Mutational analysis of a nanobody designed against a Bacillales glutaredoxin family protein

The target was a glutaredoxin family protein from Bacillales. Its site comprised two helical segments and a strand edge bordered by acidic residues. Every structure and binding outcome below was computed, and none was measured.

Target sequence: MEKKVVLWSSYTCQLCTDLKLFFEEHQITYENQDMKKDDSLRDIIEAKYGIRKAPVVEVGDDVVIGGGQWSEENWKQLKELLNLSEAVK

Starting nanobody (VHH): QVQLQESGGGLVQAGDSLRLSCAASGRTSGISSMGWFRQAPGKEREFVAASRTSPVYRDSVKGRFTISRNNAKNTVYLQMNSLKPEDTAVYYCVAFVYTPTSDESFIRMKEYWGQGTQVTVSS

Structure prediction before any mutation:
Amino acid sequence: MEKKVVLWSSYTCQLCTDLKLFFEEHQITYENQDMKKDDSLRDIIEAKYGIRKAPVVEVGDDVVIGGGQWSEENWKQLKELLNLSEAVK
Amino acid sequence: QVQLQESGGGLVQAGDSLRLSCAASGRTSGISSMGWFRQAPGKEREFVAASRTSPVYRDSVKGRFTISRNNAKNTVYLQMNSLKPEDTAVYYCVAFVYTPTSDESFIRMKEYWGQGTQVTVSS
């Protein structure tokens, strides 16, 4: 059972490019909302989460907010939401 | 679960004002923001305004529309002044609701939508 994945992105953002590659590598279907192509999308993220900067990833109702950065903690949270946490021996 | 009830739409002349209201009921304690989107015939739904810590507006309505919120009543208002024919649309109320998780590891946000109210601005 797979939850809807939405990437709020900017086409000039390397962090967003890294996320797109990650989704493709793991065969994750996602919807891309490019805030550089439609600036009004920034108003929506501001209304929802109080920030205006990519990346932001929604997995169903859950959200991981980068907001101008994307840390190791953000990766860990995202992988957990997608059930891609690394197995430990 | 949150239910939204909209009111205040109608037919007006260019230059007129209208005031939209949207009342939220149900499990309202987690509402983080309320706002309005609109959809004109043949166009995609677009953001208009939202009341969060401070108001957020699409550029095309700044200075003409004012959003306000009565938190005690969980009601948001959209005062629309100097209306133009291009403001004609169905206006939808939205509530963004923070929903705590048991482990609190993640931010969880649900969207609830009203049924829409028609605003028609004739020349």

Numbering runs sequentially along each chain, without an antibody scheme. Target residues are labelled as such, and all others belong to the binder.

Initially, CDR1, CDR2, F96 and framework residues F37 and F47 covered the mostly helical target segment D43 to G50. CDR3 formed backbone hydrogen bonds with target D61 and V63 and reached the helix bearing target Q77. Each variant was built on the best design so far, termed the baseline, and compared with it.

1. With S32L, S33D and V56Y, the variant was predicted to bind far less well than the baseline. S33 had hydrogen-bonded to the backbone of target A47, and V56 had rested against target D43 and E46. The variant could not be placed reliably on the target, leaving the cause unresolved, and the starting design was retained.

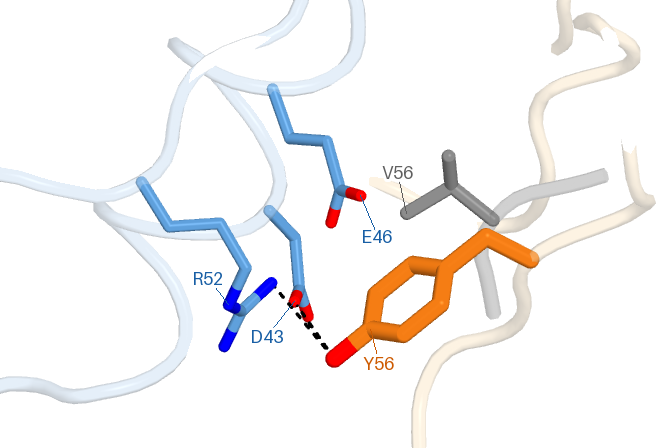
V56Y near target D43, E46 and R52, with the old side chain gray, the new one orange and target residues blue. Only one of the repeated predictions is pictured each time, with dashes for its possible hydrogen bonds; the text counts only contacts that most of the models share.

2. The net result of V56I and D103R was improved predicted binding. Isoleucine, one carbon larger than valine, kept target D43 and E46 and also reached target A47, which F47 released. Position 103 made no consistent contact before or after, suggesting that the CDR2 packing was responsible. Both mutations were carried forward.

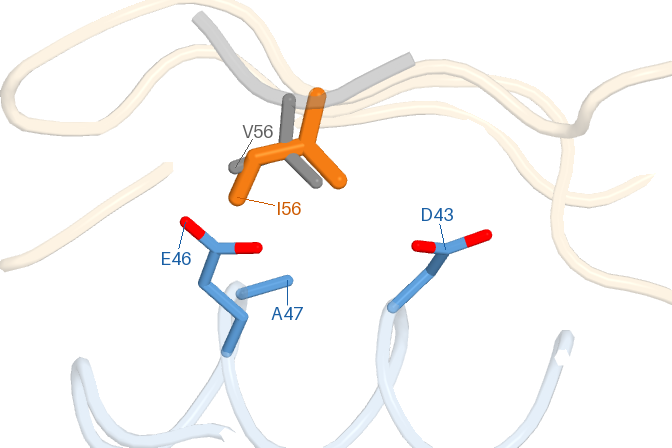
V56I beside target D43, E46 and A47.

3. In silico, E104P, S105N and F106V raised affinity. P104 gained contact with target E73, and position 105 exchanged a hydrogen bond to target Q77 for backbone pairing with target I65. The smaller V106 lost target E80 but kept target Q77 and L81, which R103 now engaged too. Proline may have stiffened the loop while valine made room for arginine. This variant became the baseline.

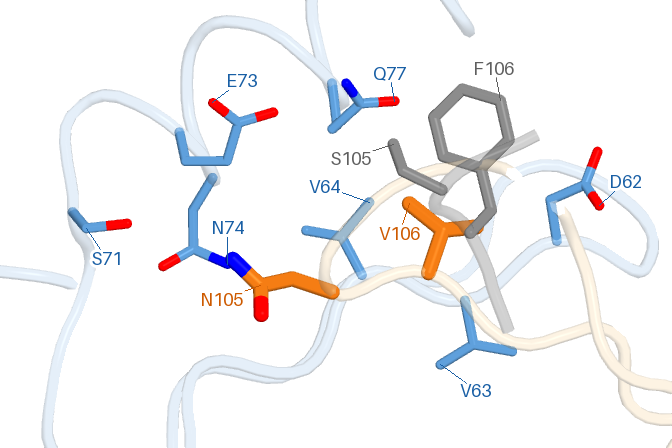
F106V and S105N with target D62, V63, V64, E73, N74 and Q77.

4. The modelled effect of F96V, R108G and M109L was to weaken binding. V96 no longer reached target A47, and glycine removed the salt bridge to target D62 and packing against target D61. These losses probably outweighed new contacts from L109 and Y98 to target K48. The mutations were discarded.

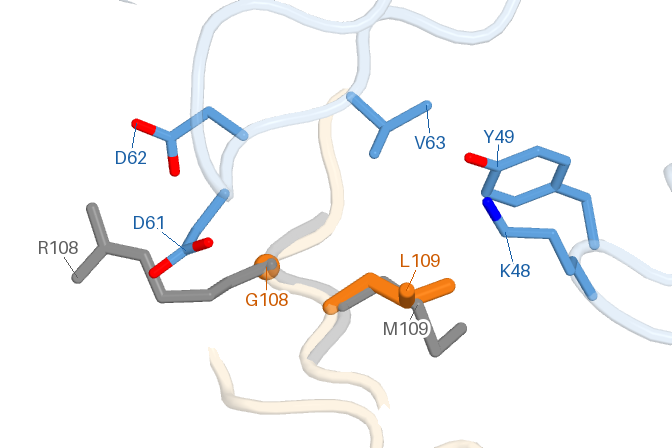
M109L and R108G with target K48, Y49, D61, D62 and V63.

5. For the R52A, R103Y and M109S variant, computed binding strength shrank. Alanine abolished the hydrogen bonds from R52 to the backbone of target A47 and K48. Y103 replaced a salt bridge to target E80 with a hydrogen bond, and serine left target Y49. Any of these could have contributed, and the baseline stood.

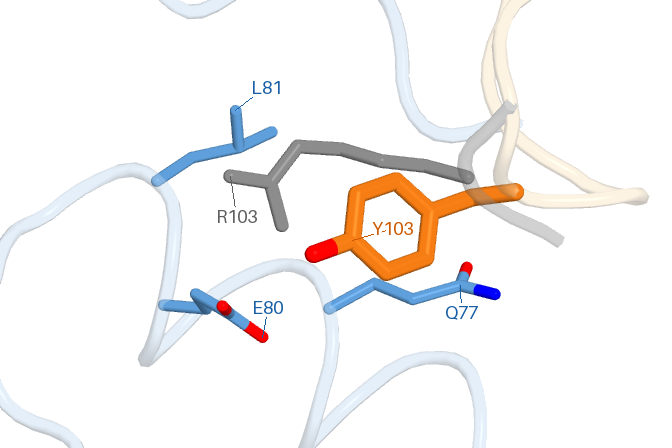
R103Y beside target Q77, E80 and L81.

6. Where R52D and V106I were made, predicted affinity slipped. Aspartate, which cannot donate hydrogen bonds as arginine does, lost the contacts along target A47 to G50. I106 kept valine's partners, but R103 lost target Q77 and L81, possibly through crowding. Neither mutation was kept.

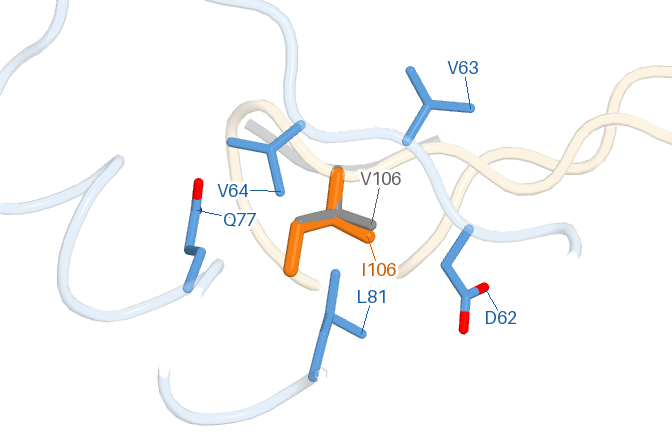
V106I among target D62, V63, V64, Q77 and L81.

7. With I56K, N105V and M109K introduced, the baseline remained by far the better predicted binder. K56 formed a salt bridge with target E46 but lost target A47 and approached the positively charged target R52. V105 and K109 kept their backbone bonds and touched more of the target. Charge repulsion and the cost of shielding lysine from water may have outweighed that added contact.

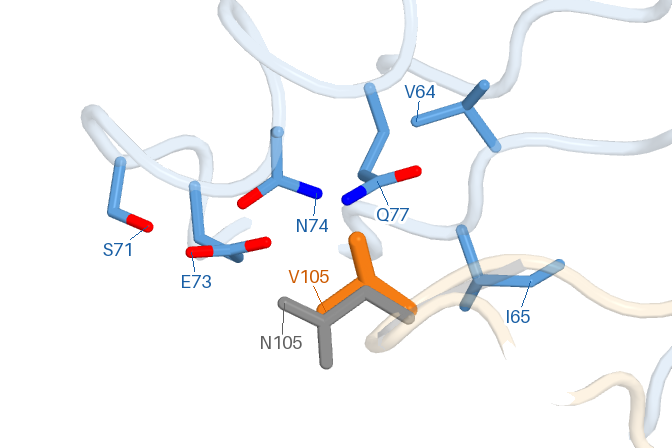
N105V with target I65, E73, N74 and Q77.

8. Overall, S32F, T53L and Y98L gave improved modelled binding. Whereas serine had only grazed target K48, F32 lay across target K48, Y49 and G50. L98 gained target Y49, while position 53 remained without stable contact. N105 added a hydrogen bond to target N74, although R52 lost its bonds to the target backbone. Nonpolar packing around target Y49 plausibly helped, and all three mutations entered the baseline.

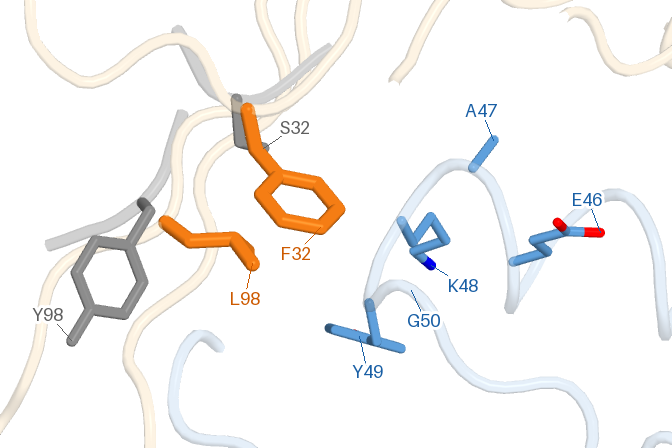
S32F and Y98L along target E46 to G50.

9. By computation, F96Y, I107T and R108G lowered affinity. Y96 kept phenylalanine's partners, and T107 retained backbone pairing with target V63 but stopped packing against target I65. G108 forfeited salt bridges to target D61 and D62, and L98 and R103 also lost contacts. A looser hold on the strand was one likely cause, and the variant was dropped.

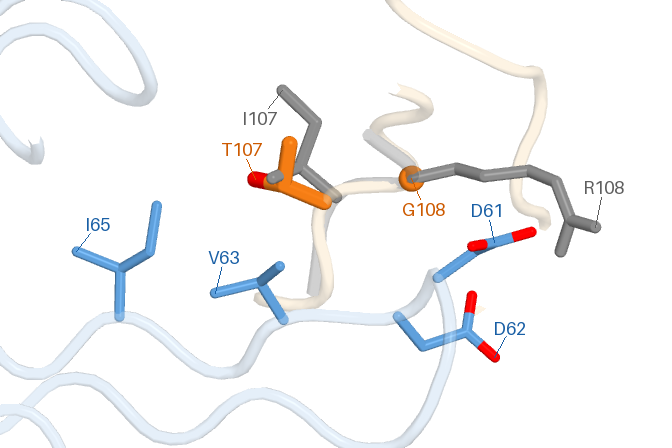
I107T and R108G with target D61, D62, V63 and I65.

10. What R103G and P104T did to predicted binding was weaken it. R103 had engaged target Q77, E80 and L81, and P104 had touched target E73, whereas neither replacement made lasting contact. Swapping in glycine and removing proline may also have made the loop too flexible. The baseline was unchanged.

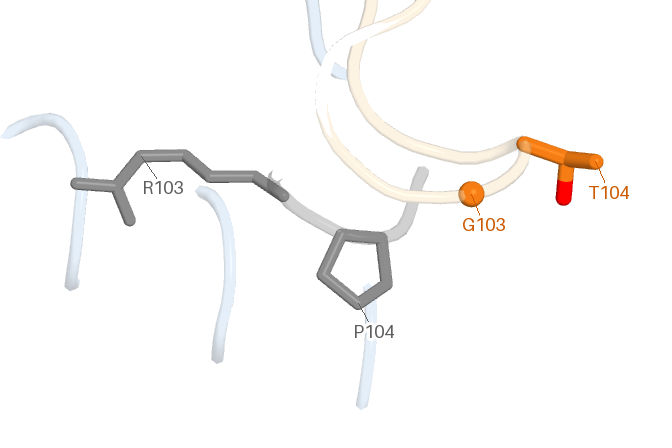
R103G and P104T, with the previous binder superimposed on the new pose.

11. For the F96M, P104A and I107R variant, expected binding strength fell sharply. M96 lost target A47, and A104 traded target E73 for a backbone hydrogen bond to target Q77. R107 kept its backbone pairing but lost target I65, suggesting that a charged side chain suited this nonpolar patch poorly. None was adopted.

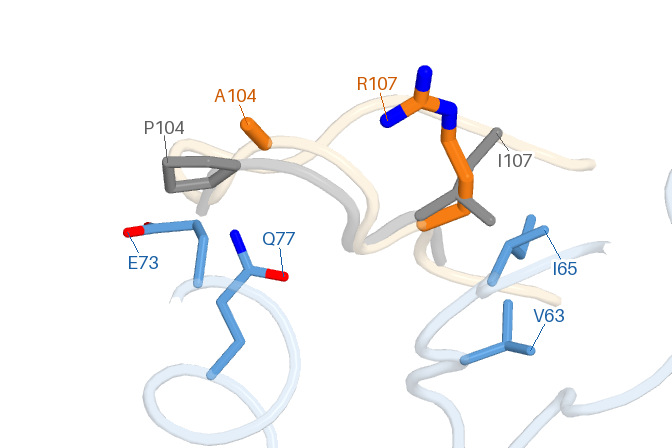
I107R and P104A with target V63, I65, E73 and Q77.

12. Where F96Y, L98Y and P104E were made, modelled affinity declined. Y96 again preserved its contacts, but the reversions at 98 and 104 removed packing against target Y49 and E73, respectively. R103 and N105 lost hydrogen bonds, as in variant 11, consistent with proline organizing its neighbours. The baseline was retained.

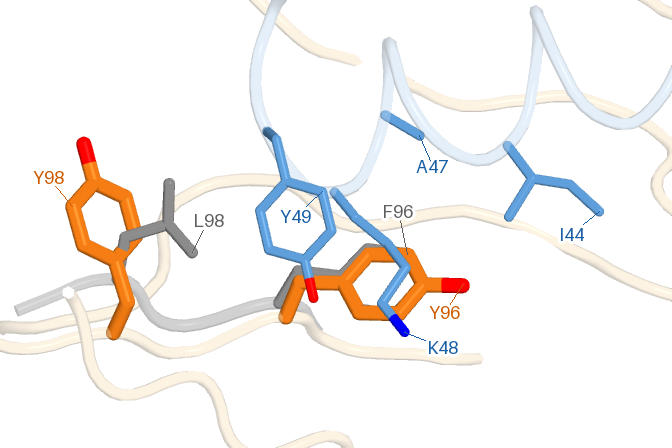
F96Y and L98Y with target I44, A47, K48 and Y49.

13. Given R103L, P104F and N105D, the variant was predicted to be outperformed by the baseline. L103 and F104 only brushed the target, so hydrophobic bulk did not replace the earlier contacts. D105 lost hydrogen bonds to target I65 and N74 and sat near target E73, where repulsion was likely. The variant was set aside.

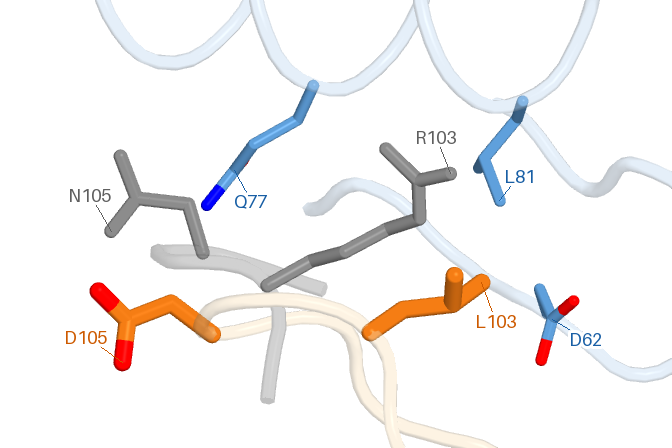
N105D and R103L with target D62, Q77 and L81, the previous binder superimposed on the new pose.

14. On balance, F32D and R108Y left predicted binding about the same. D32 lost the packing across target K48 to G50, but R52 regained its hydrogen bonds to the target backbone, perhaps compensating. Y108 gave up the salt bridges yet packed against and hydrogen-bonded to target D61, which glycine had not done. The baseline was not replaced.

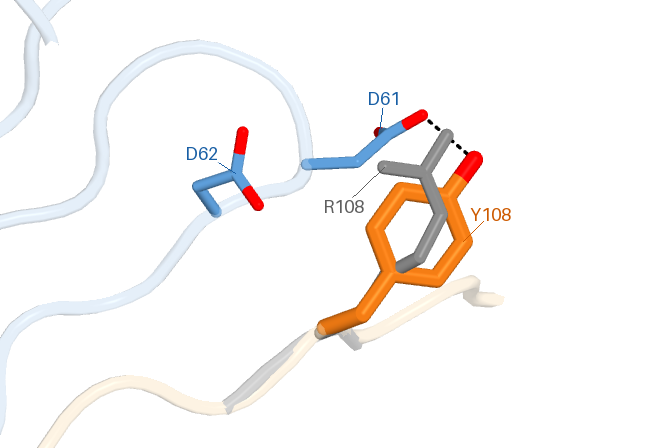
R108Y beside target D61 and D62.

15. In silico, S33Y, I56F and L98Q greatly lowered affinity. Y33 packed against target A47 and K48 but lacked serine's hydrogen bond. F56 lost target D43, Q98 lost target Y49, and F32 disengaged as well. As in variant 1, larger residues at 33 and 56 may have fitted poorly against the helix. The mutations were rejected.

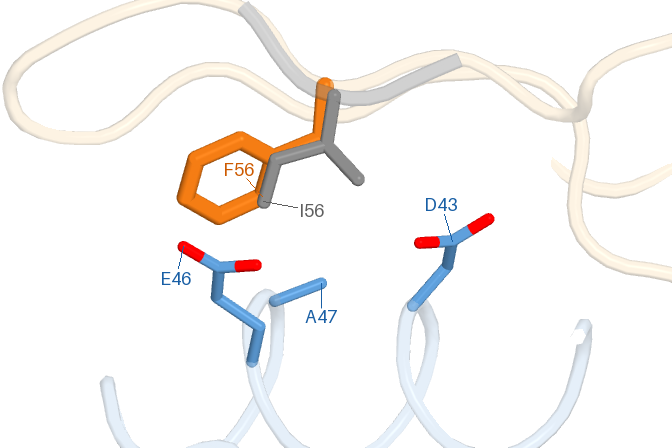
I56F beside target D43, E46 and A47.

16. The computed effect of L98W and M109Y was weaker binding. Both kept their predecessors' partners, with W98 adding a hydrogen bond to the backbone of target K48 and Y109 reaching target V63. These local contacts did not explain the decline. The larger rings may have shifted CDR3, since N105 lost target N74 and V106 lost target L81. The baseline stood.

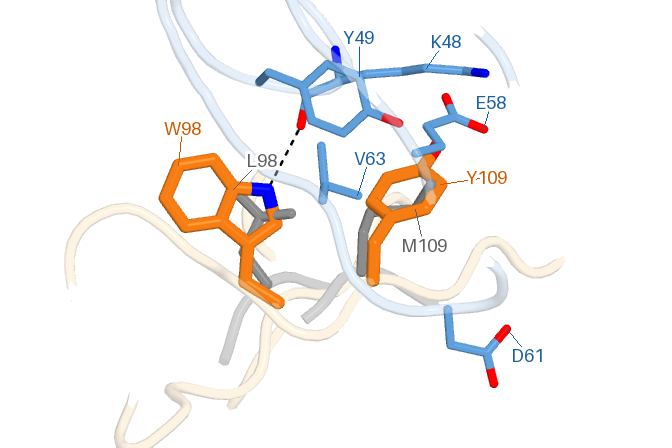
M109Y and L98W with target K48, Y49, E58, D61 and V63.

The best design overall was variant 8, which was predicted to bind far better than the start and had a confidently modelled interface. It carried S32F, T53L, V56I, Y98L, D103R, E104P, S105N and F106V.

Final sequence: QVQLQESGGGLVQAGDSLRLSCAASGRTSGIFSMGWFRQAPGKEREFVAASRLSPIYRDSVKGRFTISRNNAKNTVYLQMNSLKPEDTAVYYCVAFVLTPTSRPNVIRMKEYWGQGTQVTVSS

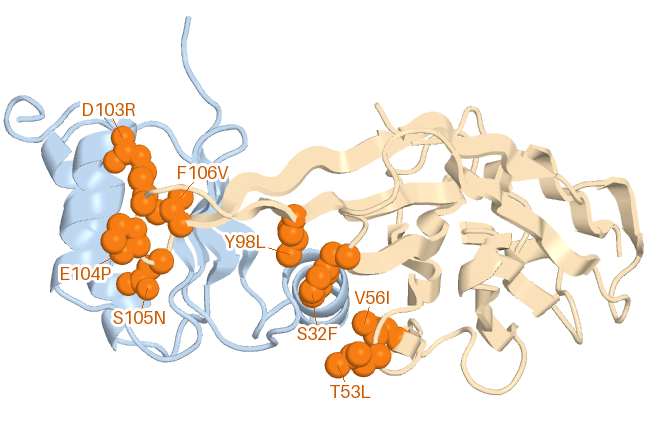
The final complex, with the target pale blue, the binder pale orange and side chains differing from the start as orange spheres.

Because mutations came in groups, preferences at single positions remain inferences. Along target D43 to G50, the predictions favored a small hydrogen-bonding S33, a long basic R52, medium aliphatic residues at 56 and 98, and aromatic F96, supported by the unvaried F37, F47 and E111. F32 added packing but appeared replaceable.

At the strand edge, they favored backbone pairing from N105, I107 and M109 to target I65, V63 and D61, with nonpolar side chains at 107 and 109. Position 108 appeared to need a side chain reaching target D61, either arginine or tyrosine, alongside the unvaried K110. Against the helix spanning target E73 to L81, they favored basic R103, rigid P104, neutral polar N105 and compact V106.

The predictions disfavored combinations containing aromatics or lysine at 56, larger residues at 33, alanine or aspartate at 52, glycine at 103 or 108, polar residues at 107, or any replacement of P104. Extra contacts alone did not ensure stronger predicted binding.